# Designing a Nanobody Against a DUF5615 Domain Protein

Target, a DUF5615 domain-containing protein from the DPANN group of archaea: MPLKFLADENIAKSLVRALRQNGYDVKDIKEEKLIGISDKEVINKAKEQDRIIITHDKDFGNLLNYPLQSHCGVILIRYMNQSPSYIIPKLIPLLDTLKNKVKGSITIVTDDLVRIENLDNPK

Starting design, a 120-residue nanobody: QVQLQESGGGLVQAGGSLRLSCAASGSISSFQKTGWYRQAPGKQRELVAHSYGKRYTTYADSVKGRFTISRDNAKNTVYLQMNSLKPEDTAVYYCNARRLTEYLRLKDYWGQGTQVTVSS

This is the structural model for those sequences.
Amino acid sequence: MPLKFLADENIAKSLVRALRQNGYDVKDIKEEKLIGISDKEVINKAKEQDRIIITHDKDFGNLLNYPLQSHCGVILIRYMNQSPSYIIPKLIPLLDTLKNKVKGSITIVTDDLVRIENLDNPK
Amino acid sequence: QVQLQESGGGLVQAGGSLRLSCAASGSISSFQKTGWYRQAPGKQRELVAHSYGKRYTTYADSVKGRFTISRDNAKNTVYLQMNSLKPEDTAVYYCNARRLTEYLRLKDYWGQGTQVTVSS
């Protein structure tokens, strides 16, 4: 099954397009006319749609530390260079490698490492 | 641990062609990036071409249209096809790969290099 994503409003259109071109099922908050909804509303929508959230917003990780079953996973993009032309070639092959490890996890992606926090083992 | 070994270098006349090979000790399908760099005497190492995954390829301006990076997953080998060679392409060519380790770190690996010499 291909991974399903919900792109937060801070995710560039070109990154959404590149993910789709690489076989991922992506819904975009901006295309859904949901700009300005709260983080909790984004989390609820992602859970309803069985989608992993992609975001630059580090606060999604903090919200996910408490409720074990409130979401289907979060990918937090933390590259030093935040331009889409830098992110796209690095993130997409990484997602292909990580596969289902990102489901139900907080995955933090940086230039030098990947951090996966399993939500089945609360902190 | 990944080991990379380049081959296919040599002496060629200007206008000629060479194909460099880079054999990997691990599966190249798991690499985040594969690439070729070169270093001429007295100069810094420079990018020639790299590919992230199967789709995102970049070439140095000096080689666009003449060089092509490719791969054969069955042979665990990365290639650099070099056409229309010029004396300015003379250098040691290095294979590079980047992989996510079992500890979730992104690590670069380098080959030992192969000499390419283009005579006029």
């Amino acid at each position: 099954m291909p991974l399903k994503f919900l792109a937060d409003e801070n995710i560039a259109k070109s990154l959404v397009r590149a993910l789709r071109q690489n076989g991922y099922d992506v819904k975009d908050i901006k295309e859904e006319k949901l700009i300005g909804i709260s983080d909790k509303e984004v989390i609820n929508k992602a859970k309803e749609q069985d989608r992993i959230i992609i975001t630059h917003d580090k606060d999604f990780g903090n919200l996910l530390n408490y409720p074990l079953q409130s979401h289907c996973g979060v990918i937090l993009i933390r590259y030093m260079n935040q331009s889409p032309s830098y992110i796209i070639p690095k993130l997409i092959p990484l997602l292909d490698t990580l596969k289902n490890k990102v489901k139900g996890s907080i995955t933090i992606v940086t230039d030098d490492l990947v951090r996966i926090e399993n939500l089945d083992n609360p902190k | 641990q990944v080991q990379l070994q380049e081959s296919g270098g040599g002496l060629v006349q200007a206008g000629g062609s060479l194909r460099l090979s880079c054999a990997a000790s691990g599966s190249i399908s798991s690499f985040q990036k594969t690439g070729w760099y070169r270093q001429a005497p007295g100069k810094q190492r420079e990018l020639v071409a790299h590919s992230y995954g199967k789709r995102y390829t970049t070439y140095a301006d000096s080689v666009k249209g003449r060089f092509t990076i490719s791969r054969d997953n069955a042979k665990n080998t990365v290639y650099l096809q070099m056409n229309s060679l010029k004396p300015e392409d003379t250098a040691v060519y290095y294979c590079n790969a980047r992989r996510l380790t079992e500890y979730l770190r992104l690590k670069d690996y380098w080959g030992q290099g192969t000499q390419v010499t283009v005579s006029s």

Residues are numbered sequentially along each chain, not by an antibody scheme. The structures and the outcomes here are all computed by a prediction model; no experiment has tested them.

The modelled site on the target has two parts. One is helical: Asn22 and the stretch from Ile88 to Leu98, rich in proline and aliphatic side chains but with polar residues such as Lys90 and Thr97. The other is a strand edge, Val114 and Ile116, with the loop leading into it, Thr110 to Leu113.

In the starting design, binder CDR1 and CDR2 face the helices. Gln32 hydrogen-bonds to Thr97 and the backbone of Leu94, Tyr52 packs on Pro89 and Lys90, Arg55 reaches Asn22, and Tyr56 lies over Ile88, Pro89 and Ile92. CDR3 covers the strand edge: Leu100 and Leu104 pack on Val114, while Leu104 and Leu106 also form backbone hydrogen bonds with the target.

Each variant is built on the working design, the best so far, and replaces it only if predicted to be better.

## Q32E/R105H

The first variant changes Gln32 in CDR1 and Arg105 in CDR3. Together the mutations are predicted to impair binding severely, so the starting design remains the working design. Gln32 had bonded to Leu94 and Thr97, and Arg105 had packed on target Leu113; the model no longer places either confidently. Glutamate brings a negative charge where a neutral amide sat, which may hurt, but the pair cannot be separated.

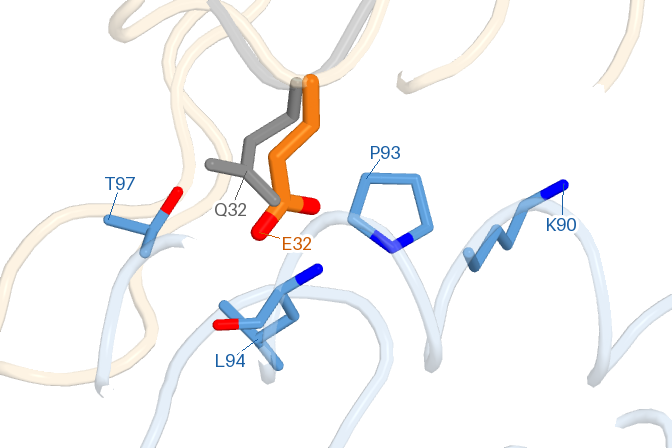
Q32E, laid onto the earlier design's pose, near target Lys90, Pro93, Leu94 and Thr97, with the old side chain gray, the new one orange and the target blue. Each close-up shows one of several predicted models, with close polar atoms joined by dashes; the text follows the consensus of the predictions, so the two can differ.

## R98K

This variant makes a single change in CDR3. Predicted affinity falls sharply, and the working design stands. Arg98 had hydrogen-bonded to the backbone of target Asp111, and with lysine the model finds no reliable placement. Lysine keeps the positive charge, so charge alone is evidently not enough; the contacts do not explain so large a drop.

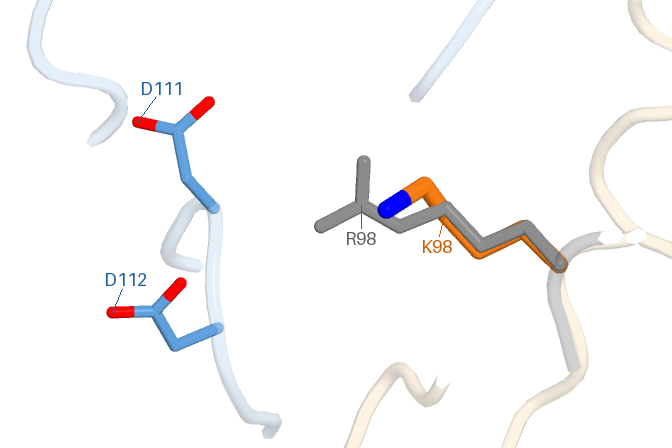
R98K beside target Asp111 and Asp112.

## R55Q/L104P

One mutation falls in CDR2, the other in CDR3. The variant is much less likely to bind, by the model, and is dropped. Arg55 had bonded to Asn22 and the backbone of Gln21; Leu104 had packed on Val114 and Ile116 while pairing with Val114 through its backbone. The predicted pose is lost. Proline is a poor fit for backbone pairing, a likely part of the problem, though R55Q also removes a charge.

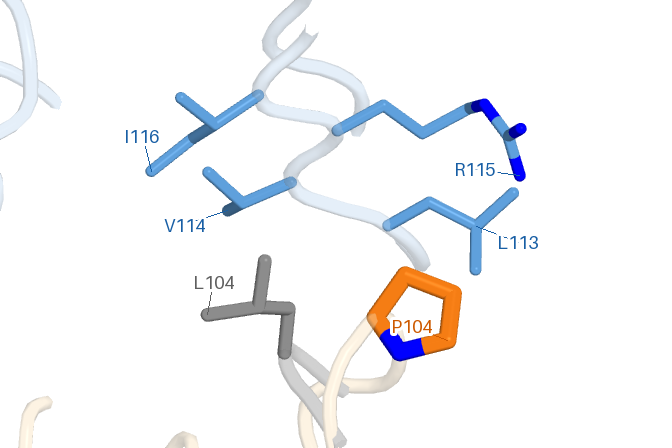
L104P near target Leu113, Val114, Arg115 and Ile116.

## Y56N/L106F

Here CDR2 loses an aromatic residue and CDR3 gains one. The predicted effect is strongly negative, and the working design is unchanged. Tyr56 had covered Ile88, Pro89 and Ile92 and bonded to Asn22, while Leu106 had packed on Asp112 and paired with its backbone. Neither new residue is placed with confidence. Asparagine is small and polar, probably a weak substitute for a ring over greasy side chains, but this result alone cannot say which mutation matters.

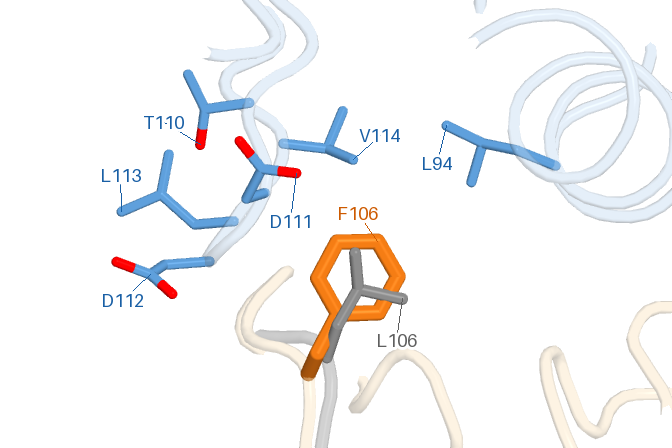
L106F near target Leu94, Thr110, Asp111, Asp112, Leu113 and Val114.

## Q32Y/R55G

Both mutations face the helical part of the site. They are predicted to diminish binding greatly, and the variant is set aside. The hydrogen bonds of Gln32 and Arg55 disappear along with a dependable pose. Glycine has no side chain to replace arginine's reach or charge, while tyrosine is much bulkier than glutamine; either could be responsible.

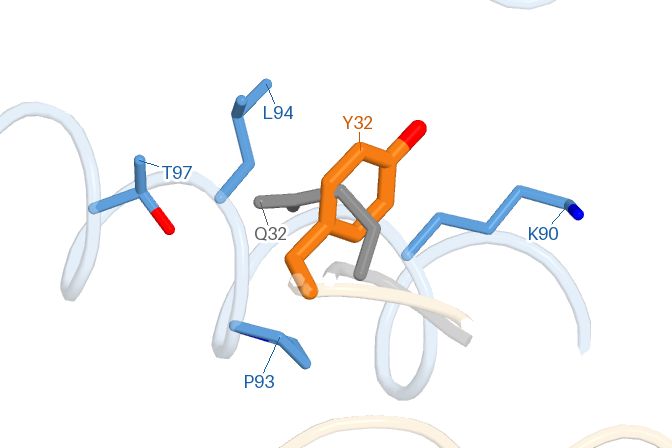
Q32Y near target Lys90, Pro93, Leu94 and Thr97.

## L104K/L106V

Two CDR3 leucines change at once. Predicted affinity drops by a large margin, leaving the working design as it was. Both leucines had paired with the target's backbone, and Leu104 had also packed on Val114 and Ile116. The model cannot settle the new loop. A charged lysine is expected to sit badly against those two aliphatic residues, although the smaller valine may contribute.

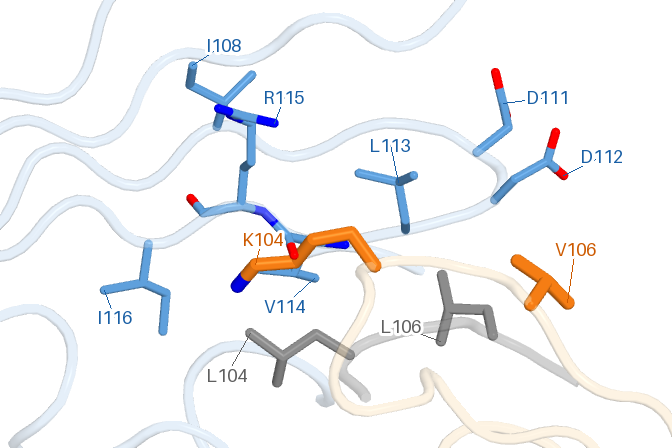
L104K and L106V, laid onto the earlier design's pose, with target residues including Asp112, Val114 and Ile116.

## Y56F/Y103E

This variant removes a hydroxyl in CDR2 and places a negative charge in CDR3. It is predicted to improve binding and becomes the working design. Phe56 gives up the hydrogen bond to Asn22 but keeps its packing on Ile88, Pro89 and Ile92 and adds Pro93. A less polar ring plausibly suits this surface. Residue 103 has no steady target contact before or after, so its share in the gain is unknown.

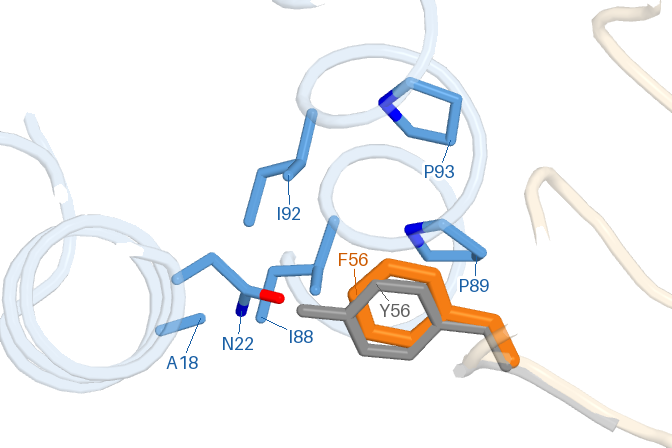
Y56F near target Ala18, Asn22, Ile88, Pro89, Ile92 and Pro93.

## Q32Y/F56Y

Tyrosine enters CDR1, and position 56 returns to its original tyrosine. The variant is far less likely to bind, by the model, and Phe56 is kept. Confident contacts vanish at both positions. Since the starting design carried Tyr56, that residue alone seems an unlikely cause; the bulk at position 32 is a reasonable suspect.

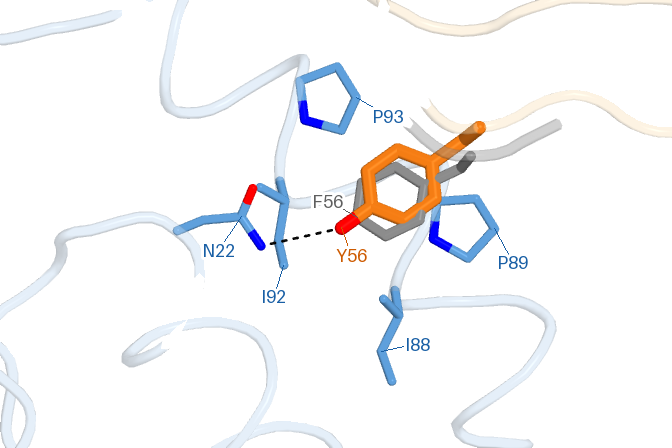
F56Y near target Asn22, Ile88, Pro89, Ile92 and Pro93.

## L104N/L106G

The same two CDR3 positions change again, now to a polar residue and to glycine. Binding is predicted to suffer badly, and the working design holds. Asparagine offers little to Val114 and Ile116, and glycine has no side chain to pack on Asp112. Losing hydrophobic surface probably matters, but the two effects remain entangled.

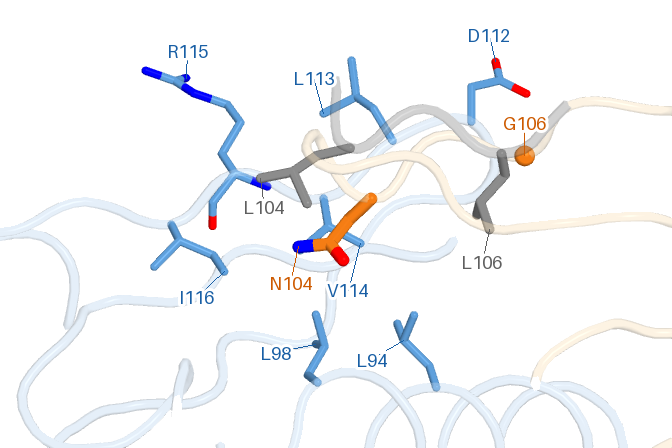
L104N and L106G, laid onto the earlier design's pose, with target residues including Leu94, Asp112, Val114 and Ile116.

## Q32Y/R105I

Tyrosine at position 32 is now paired with isoleucine in place of Arg105. The predicted effect is heavily negative, and the variant is not carried forward. Gln32 loses its bonds to Leu94 and Thr97, and Arg105 its packing on Leu113, with no trustworthy pose in exchange. The larger ring at position 32 may again be at fault; R105I cannot be judged from this.

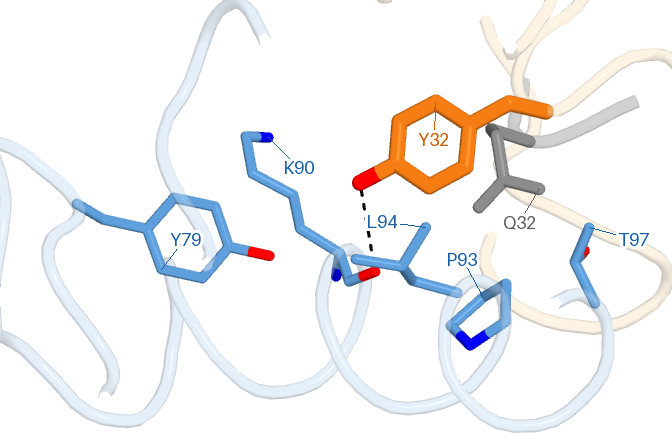
Q32Y near target Tyr79, Lys90, Pro93, Leu94 and Thr97.

## K54D

A single CDR2 mutation swaps a positive charge for a negative one. It is predicted to boost binding, and Asp54 joins the working design. Neither lysine nor aspartate makes a steady contact with the target, so the interface does not explain the gain.

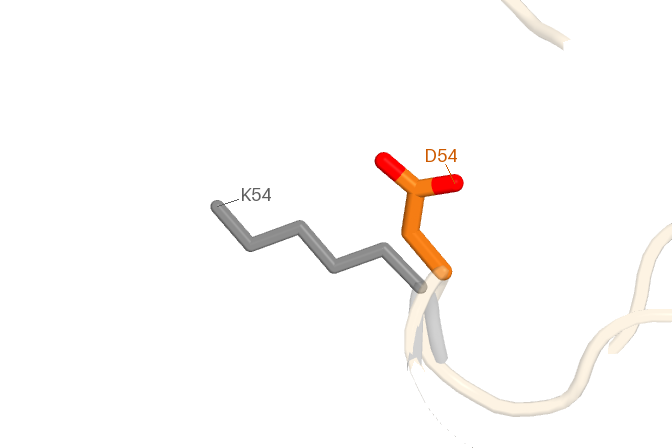
K54D in CDR2, with no target residue close enough to be drawn.

## Y52V/L100F

A CDR2 ring is lost and a CDR3 ring introduced. Predicted affinity falls steeply, and the working design is retained. Tyr52 had packed on Pro89 and Lys90, and Leu100 on Val114; the model is sure of neither replacement. Valine offers less surface than tyrosine, and phenylalanine may be too large beside Val114, but the blame cannot be divided.

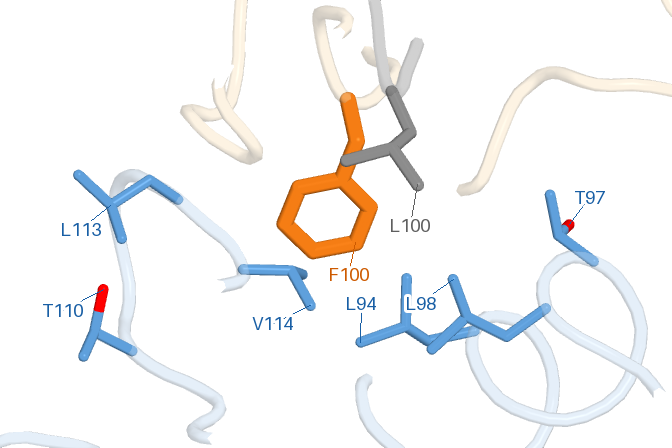
L100F, laid onto the earlier design's pose, with target residues including Leu94, Leu98, Leu113 and Val114.

## F56I/L100F

L100F returns, this time with isoleucine at position 56. The pair is predicted to impair binding severely, so both original residues stay. Phe56 had packed on Ile88, Pro89, Ile92 and Pro93. Isoleucine is also hydrophobic but lacks the flat ring, which may be what the prolines favor. L100F remains an equally open suspect.

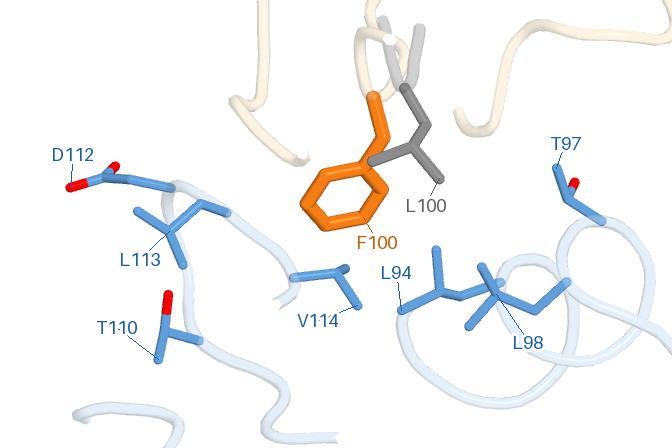
L100F, laid onto the earlier design's pose, with target residues including Leu94, Leu98, Asp112 and Val114.

## Q32Y

Now the CDR1 mutation is tested alone. By the model, the variant is much less likely to bind, and Gln32 stays. This time the contacts can be read: Tyr32 packs on Lys90 and Leu94 and bonds to the backbone of Lys90, but gives up the bonds to Thr97 and the backbone of Leu94. The bulkier side chain probably cannot sit as glutamine does.

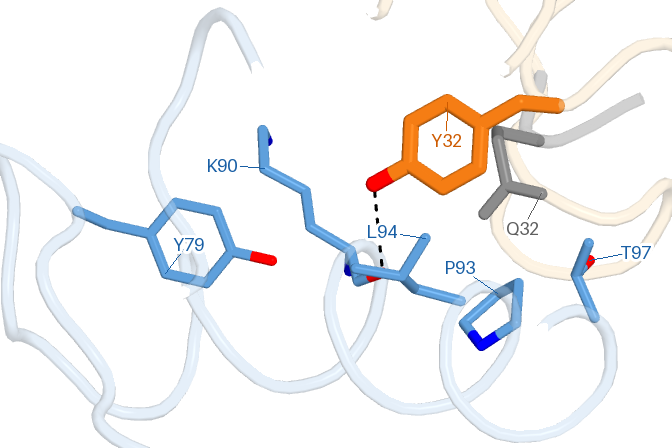
Q32Y near target Tyr79, Lys90, Pro93, Leu94 and Thr97.

## R55V

This is another single mutation, in CDR2. It is predicted to diminish binding greatly and is rejected. In the current working design, Arg55 hydrogen-bonds to Asn22 and forms a salt bridge with Asp96. Valine, uncharged and nonpolar, can do neither, which is the likely reason the predicted pose fails.

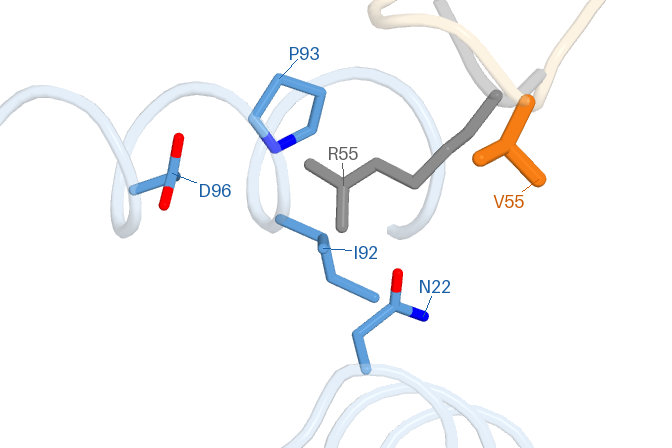
R55V near target Asn22, Ile92, Pro93 and Asp96.

## Q32L/L106F

Leucine replaces Gln32 while phenylalanine replaces Leu106. Predicted binding is about unchanged, so the working design is kept. Leu32 loses both hydrogen bonds but packs on Pro93 and Leu94. Phe106 keeps the backbone pairing with Asp112 and spreads over Leu94, Asp111, Leu113 and Val114 as well. The wider packing may offset the lost bonds, though the pair leaves this unproven.

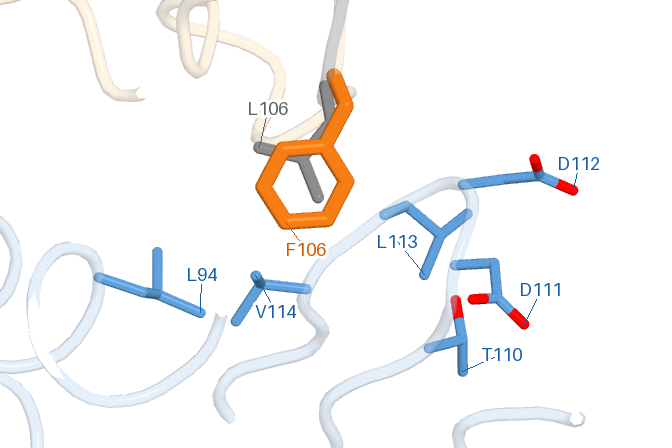
L106F near target Leu94, Thr110, Asp111, Asp112, Leu113 and Val114.

## T58N/L106F

L106F now comes with a CDR2 mutation. The model sees essentially no difference in binding, and the variant is not adopted. Phe106 makes the same broad contacts, while residue 58 has no steady target contact either way. Why the added packing brings no predicted gain is unclear from the interface.

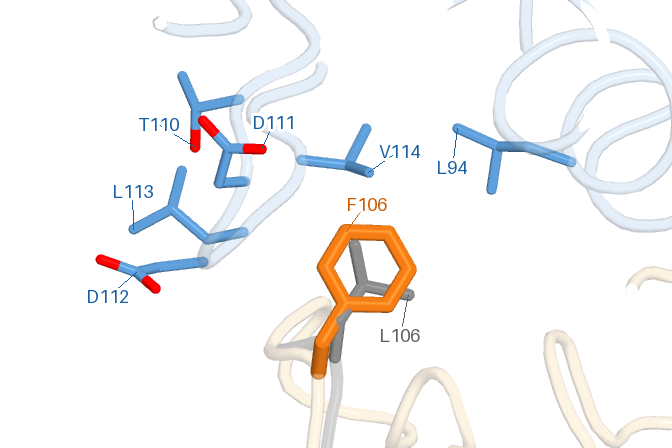
L106F near target Leu94, Thr110, Asp111, Asp112, Leu113 and Val114.

## R98N/L106F

L106F is combined with asparagine at position 98. The variant is predicted to improve binding and becomes the working design. Asn98 drops the hydrogen bond to the backbone of Asp111, while Phe106 again covers Leu94 and the stretch from Asp111 to Val114. The large hydrophobic ring may help, but the gain belongs to the pair.

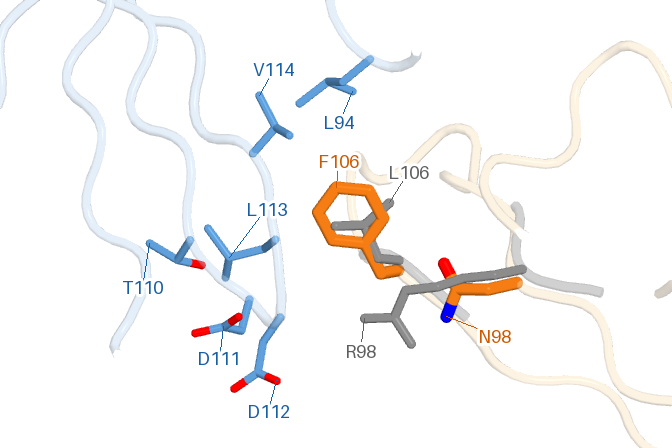
R98N and L106F near target Leu94, Thr110, Asp111, Asp112, Leu113 and Val114.

## The final design

The last variant is the best overall, carrying Y56F, Y103E, K54D, R98N and L106F. It is predicted to bind far better than the starting design.

Final design: QVQLQESGGGLVQAGGSLRLSCAASGSISSFQKTGWYRQAPGKQRELVAHSYGDRFTTYADSVKGRFTISRDNAKNTVYLQMNSLKPEDTAVYYCNANRLTEELRFKDYWGQGTQVTVSS

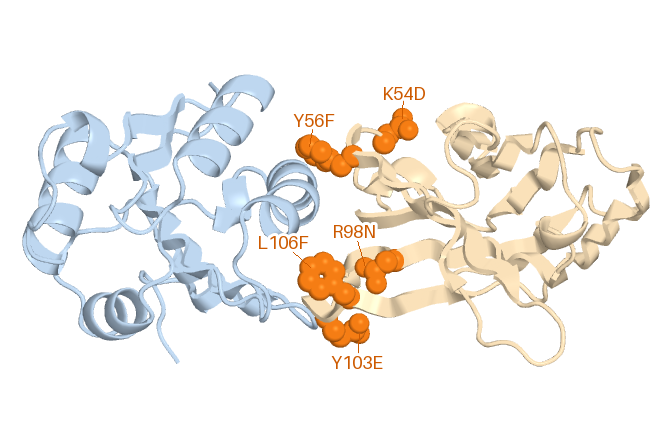
The whole final complex, with the target pale blue, the binder pale orange and the side chains that differ from the start as orange spheres.

## What this target wants from a binder

On the helical side, the predictions favor an aromatic residue at position 56, over Ile88, Pro89, Ile92 and Pro93. Phenylalanine is in the best design; asparagine and isoleucine appear only in failed pairs. Arg55 should stay: valine fails alone, and its charge can meet Asp96. At position 32, glutamine is the safe choice and tyrosine the clear one to avoid. Leucine is tolerated alongside L106F, so the hydrogen bonds there may not be indispensable. Tyr52 is best kept, though its only replacement was tested in a pair.

On the strand side, the predictions favor keeping Leu104 against Val114 and Ile116, since proline, lysine and asparagine all occur in failed variants, never alone. Leu100 likewise looks best left as it is. Position 106 accepts a large hydrophobic ring that keeps the backbone pairing with Asp112; valine and glycine fail there, but only together with changes at Leu104. Lysine at position 98 is disfavored, while asparagine works with Phe106. Arg105 remains untested by itself.

Finally, K54D is predicted to help without touching the target, a reminder that an interface contact list does not explain everything.